Interviewer: The target is a chalcone isomerase domain-containing protein from Vibrio, possibly a single domain of it: MKSLLLALTLFSMTVCFSQAAELHLSNSVVMDLTLPKEASHSSNLLILKFDDWHFSHEVIDPKTFFRPVDLTDIQHHFLKSVFYPNLRDNFPSWLRELANELAVSFGLPKSQVIDGKFDNFELIGSYDSISKQGYLFIFEEHQIHHISYFGEKEHYLNMTKTIKEK

The starting binder is a nanobody, numbered sequentially rather than by an antibody scheme: QVQLQESGGGLVQPGGSLRLSCAASGSNGRLLAMGWYRQTPGNQRELVATIYGSGKTLYADSLKGRFTISRENAENTVYLQMNSLKPEDTAIYYCKYLYLGPRNGLEDYWGQGTQVTVSS

Here is the predicted structure of the unmutated complex.
Amino acid sequence: MKSLLLALTLFSMTVCFSQAAELHLSNSVVMDLTLPKEASHSSNLLILKFDDWHFSHEVIDPKTFFRPVDLTDIQHHFLKSVFYPNLRDNFPSWLRELANELAVSFGLPKSQVIDGKFDNFELIGSYDSISKQGYLFIFEEHQIHHISYFGEKEHYLNMTKTIKEK
Amino acid sequence: QVQLQESGGGLVQPGGSLRLSCAASGSNGRLLAMGWYRQTPGNQRELVATIYGSGKTLYADSLKGRFTISRENAENTVYLQMNSLKPEDTAIYYCKYLYLGPRNGLEDYWGQGTQVTVSS
């Protein structure tokens, strides 16, 4: 009787270590996460740290995110073109070459493109196993979220699956 | 954290040649492109040439055929070979390195500039 009660007490304490959080990126976009070990933010940038992986989130400012390049009015098309080369056909050569260099930096074409479509947004990303970095963009009609990830591929893939529509 | 050292400028007669060099020390993320810009008196900086990590090059249309951009095998040094120089090429020449930073934004670094003067 004492050993059974002790076992139940230890089991319940172990179960209480895992908790969940809901991160609202916008009116449409939610991430269902475990509680991070650390959270910090500065201006528009949020950083969430876990045991052996972390990510940052920001909403892209098309004038400054790719400075000196101003992406005003073209940011959806340009950023998708980094993952899908057929979208570069009508670019001036300097922009086409920049899109290609960014794609290489994101591990493409060697890495697989990861994408998902929802009613009010689309996500597109990739993971580079050499640098252990992941890249993810969430496309809403009027804004783009950028998530930069560092860690092992398994956690990147699990993180992308936490993204849901409200 | 990236520092750029330019050299090779100077005074040259019309029709002459110069070779500019730019070396980078330090790093900040992934190097995407290296290039040369110039600034003439009373004007904004303008592109001269860019070389990308892939080895692809881009030149300003007005300079095509006279200037050649290249890089050292170690990839931390970029050169500009300037041939058939004209008085209108007189400018301060700046190297620029373009990096993909940790947040996957672009970050540019500029040299201090080197004067090129073309006059008889």

How does it sit?

Designer: Every structure and binding outcome here is a computational estimate, with nothing measured. In CDR1, R30 meets target S105, and L32 lies against target E101 and L102. CDR2 covers the target's helical W94, E97 and E101, with binder G53 and S54 hydrogen-bonding to E101. CDR3 reaches target F65 and F66 and the strand residues E58, Y135, H146 and S148. Each mutant is compared with the template, the best design so far.

Interviewer: What does Y52F do in CDR2?

Designer: The tyrosine rests on target E97 and E101 and hydrogen-bonds to the backbone of W94. Predicted affinity increases greatly, and this mutant becomes the template. F52 lies against all three residues. Binder T50 now touches and hydrogen-bonds to target W94, and binder L58 reaches target S93, while R30 loses its hydrogen bond to target S105. Removing the hydroxyl probably lets CDR2 settle more closely around the tryptophan.

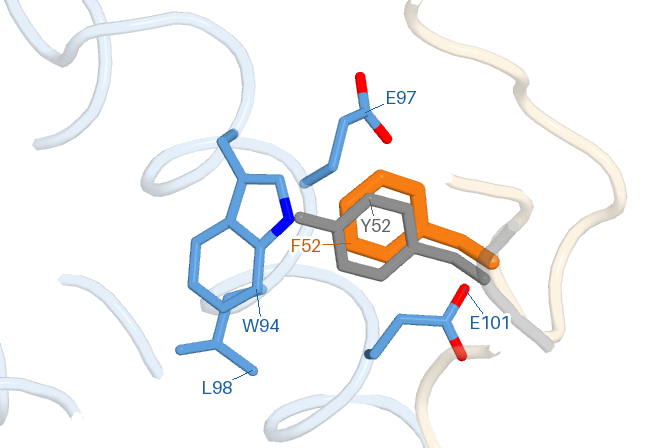
Y52F is shown with the old side chain gray, the new one orange, and target W94, E97, L98 and E101 blue. Each close-up shows one of several predicted models, with close polar atoms joined by dashes; a bond that most other predictions lack is treated as absent in the text.

Interviewer: And L106I in CDR3?

Designer: L106 touches target F66 and L98 and shares a backbone hydrogen bond with F65. Predicted affinity is about the same, so the template stays. Isoleucine keeps those contacts and adds target R67 and L102, but binder G53 loses its bond to target E101, and binder D108 leaves target P68. The gains and losses may cancel.

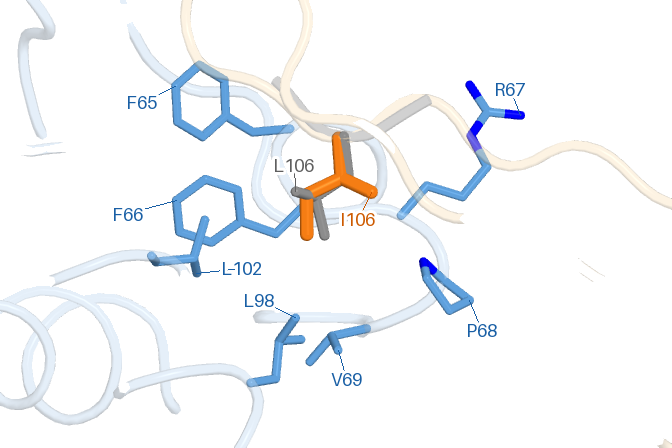
L106I is shown among target F65, F66, R67, L98 and L102.

Interviewer: What about L32R?

Designer: In the template, L32 leans on target E101. The mutant is expected to be a much weaker binder, and it has no reliable pose from which to read contacts. Arginine could in principle pair with glutamate, but this spot may have room only for something leucine-sized.

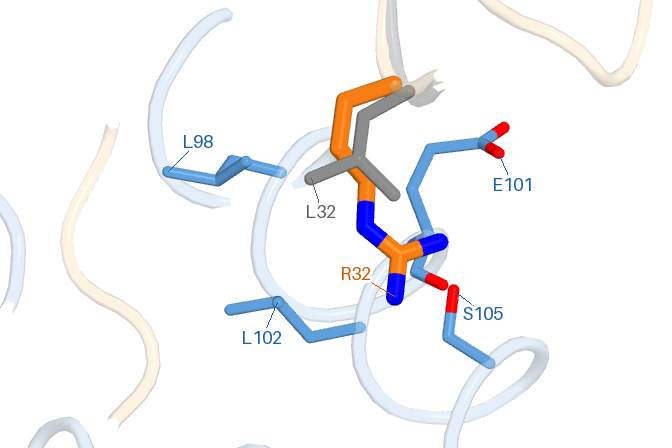
L32R is overlaid on the template's pose beside target L98, E101, L102 and S105.

Interviewer: How does L100S fare?

Designer: This CDR3 leucine only grazes target L102, S105 and F106. Even so, the replacement is predicted to diminish binding sharply. No dependable arrangement emerges. The light contacts hardly explain so large an effect, though leucine may shelter a nonpolar patch that serine leaves open.

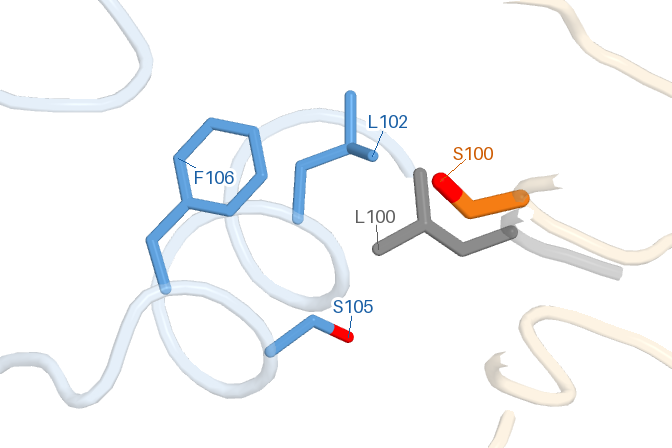
L100S is overlaid on the template's pose near target L102, S105 and F106.

Interviewer: What happens with R103I?

Designer: R103, in CDR3, rests against target L45. Isoleucine is strongly disfavored by the calculation, and the binder's placement becomes uncertain. Arginine's reach and charge may matter, since it forms a salt bridge with target E58 in the starting design.

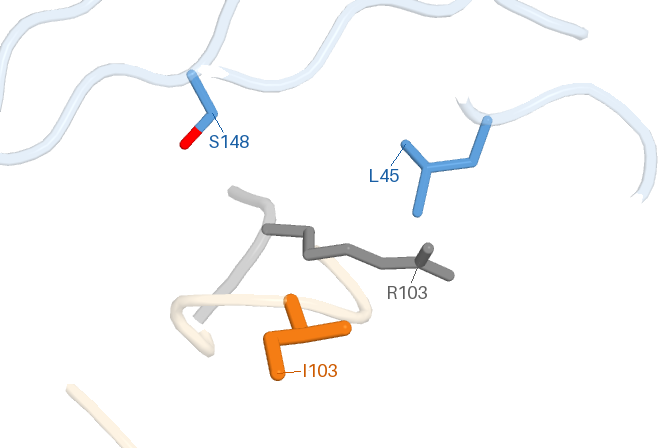
R103I is placed on the template's pose with target L45 and S148.

Interviewer: And F52R together with L100F?

Designer: F52 covers target W94, E97 and E101, while L100 skims target L102, S105 and F106. Predicted affinity decreases steeply, with no trustworthy pose. Arginine may suit the tryptophan's surroundings poorly, or the ring at 100 may crowd the target, but neither replacement can be singled out.

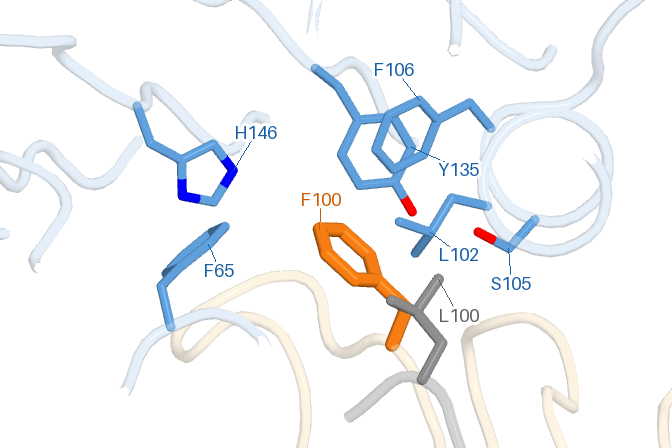
L100F is shown with target F65, L102, S105, F106, Y135 and H146.

Interviewer: What does F52G do?

Designer: It removes the ring lying across target W94, E97 and E101. This mutant is expected to be a far weaker binder, and its contacts cannot be assigned. Glycine probably leaves a gap against the helix and loosens CDR2.

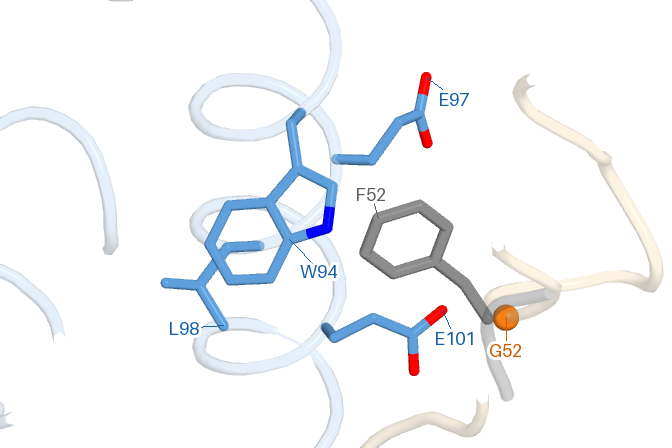
F52G is overlaid on the template's pose against target W94, E97, L98 and E101.

Interviewer: How about R30Y with L106F?

Designer: R30 touches target S105, and L106 sits against target F66 and L98 while bonding to the F65 backbone. The pair is heavily disfavored by the calculation and yields no convincing complex. Either ring might be too bulky, but this mutant cannot separate their effects.

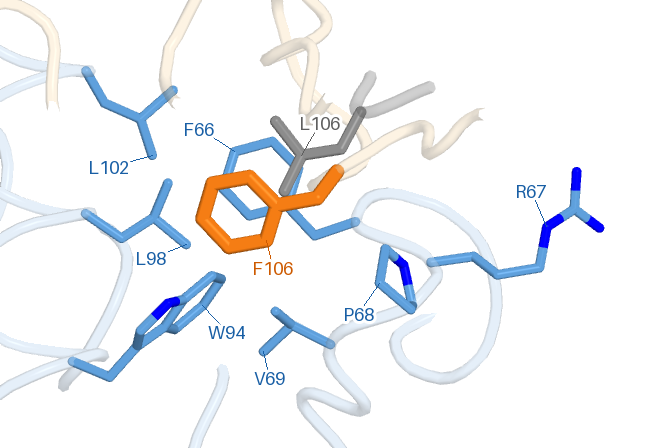
L106F is placed on the template's pose near target F66, V69, W94, L98 and L102.

Interviewer: What comes of N104G?

Designer: This CDR3 asparagine contacts target Y135 and H146 and hydrogen-bonds to H146 and S148. Predicted affinity decreases, so N104 stays. Glycine merely brushes target F65, F66, Y135 and H146, and binder G53 loses its bond to target E101. The amide likely anchors the loop to the target's strands.

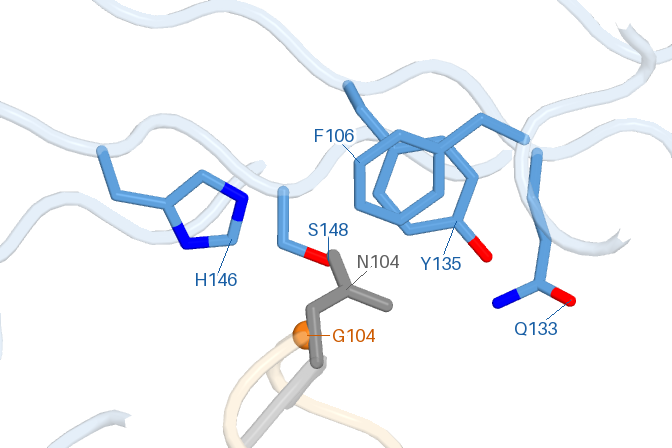
N104G is shown with target F106, Q133, Y135, H146 and S148.

Interviewer: And L32F?

Designer: This again changes the leucine beside target E101. It is predicted to diminish binding greatly, leaving the pose unresolved. Arginine and phenylalanine differ in chemistry but are both larger than leucine, which suggests limited space.

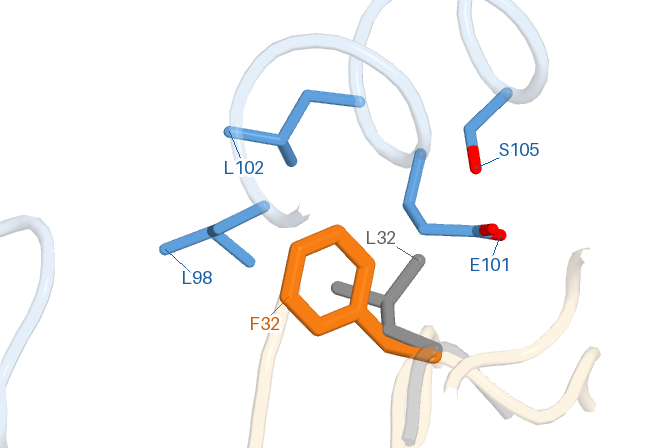
L32F is overlaid on the template's pose beside target L98, E101, L102 and S105.

Interviewer: What about G105P?

Designer: Binder G105 makes faint contact with target F65 and F66. Predicted affinity decreases sharply, and no clear placement emerges. Proline restricts the backbone, so it may distort CDR3 right beside the bond between binder L106 and target F65.

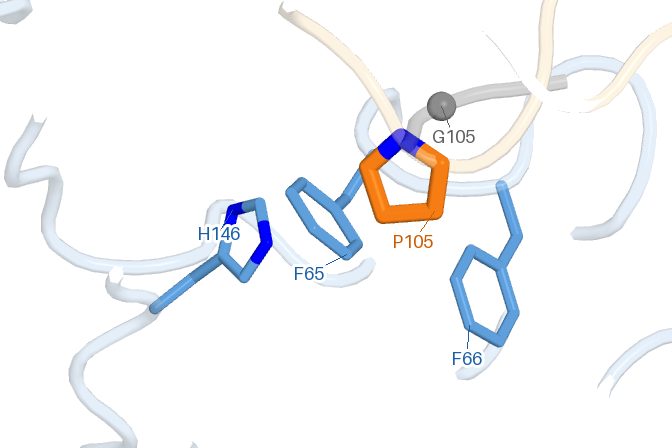
G105P is shown with target F65, F66 and H146.

Interviewer: How does R103V compare with the template?

Designer: It replaces the arginine lying on target L45. The mutant is expected to be a much weaker binder, without a credible pose. Valine and isoleucine are both short, branched and uncharged, so a nonpolar surface alone apparently cannot substitute for arginine.

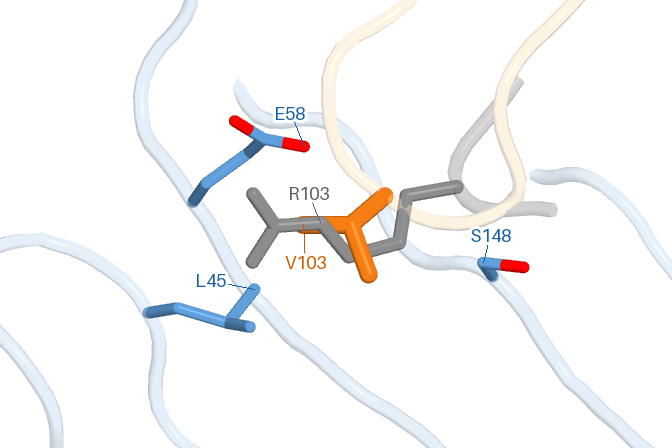
R103V is shown near target L45, E58 and S148.

Interviewer: What does L106F do alone?

Designer: The leucine contacts target F66 and L98, with its backbone bonded to F65. The replacement is strongly disfavored by the calculation, and the new contacts are uncertain. Since isoleucine is tolerated, the ring is probably too large. L106F could account for the earlier double mutant's result, leaving the effect of R30Y unknown.

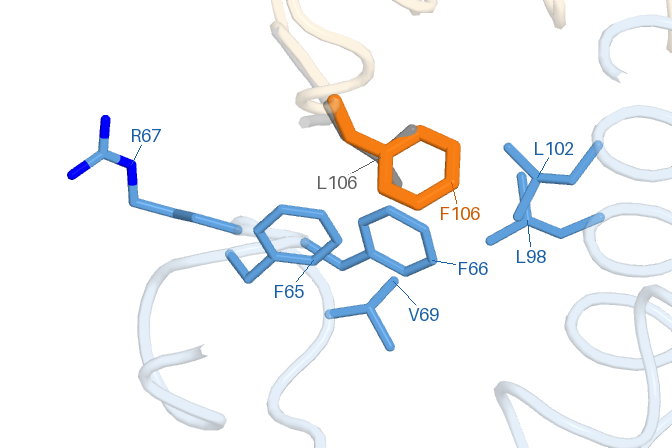
L106F is placed on the template's pose among target F65, F66, V69, L98 and L102.

Interviewer: And K96H?

Designer: K96, at the base of CDR3, just reaches target P68. The replacement is predicted to boost binding, and it joins Y52F in the template. H96 has no persistent target contact. Elsewhere, binder K56 gains a salt bridge with target E97, while G53 loses its bond to target E101. The benefit seems indirect, and the contacts do not show how it arises.

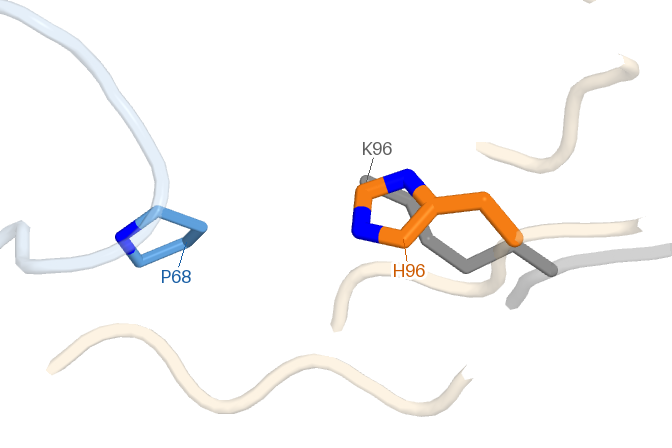
K96H is shown with target P68.

Interviewer: What about L58H with G105N?

Designer: L58 rests on target S93 and W94, and G105 grazes target F65. The pair is favored by the calculation and carried forward. H58 stays against W94 and hydrogen-bonds to S93, while N105 settles against F65. Binder L32 loses contact with target L98 and L102, and the binder's own L98 leaves target W94. Histidine's polar ring plausibly suits the serine and tryptophan, and asparagine may fill space without proline's rigidity, but neither can be credited alone.

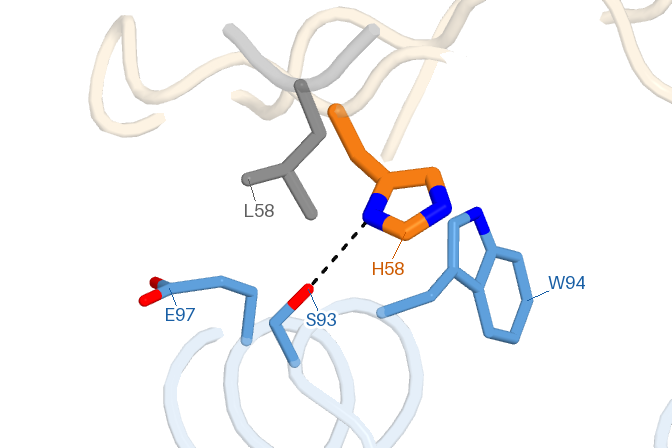
L58H is shown beside target S93, W94 and E97.

Interviewer: Which design is best overall?

Designer: The one carrying Y52F, L58H, K96H and G105N. Its interface is confidently modelled, and it is expected to be a far stronger binder than the start. Its sequence is: QVQLQESGGGLVQPGGSLRLSCAASGSNGRLLAMGWYRQTPGNQRELVATIFGSGKTHYADSLKGRFTISRENAENTVYLQMNSLKPEDTAIYYCHYLYLGPRNNLEDYWGQGTQVTVSS

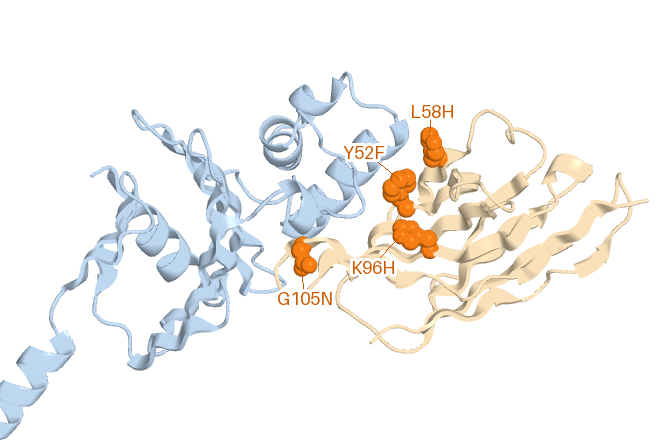
The whole final complex shows the target in pale blue, the binder in pale orange, and side chains differing from the start as orange spheres.

Interviewer: What does this target want from a binder?

Designer: Along the helix bearing target W94, E97 and E101, the predictions favor phenylalanine at binder position 52, surrounded by hydrogen bonds from T50, G53, S54 and H58 and a salt bridge from K56. In CDR3, they favor arginine at 103 near target E58, asparagine at 104 against target Y135 and H146, and leucine or isoleucine at 106 against target F66. They also favor keeping leucines at 32 and 100, histidine over lysine at 96, and H58 with N105 as a pair. They argue against larger side chains at 32, phenylalanine at 106, glycine at 52 or 104, serine at 100, short nonpolar residues at 103, and proline at 105.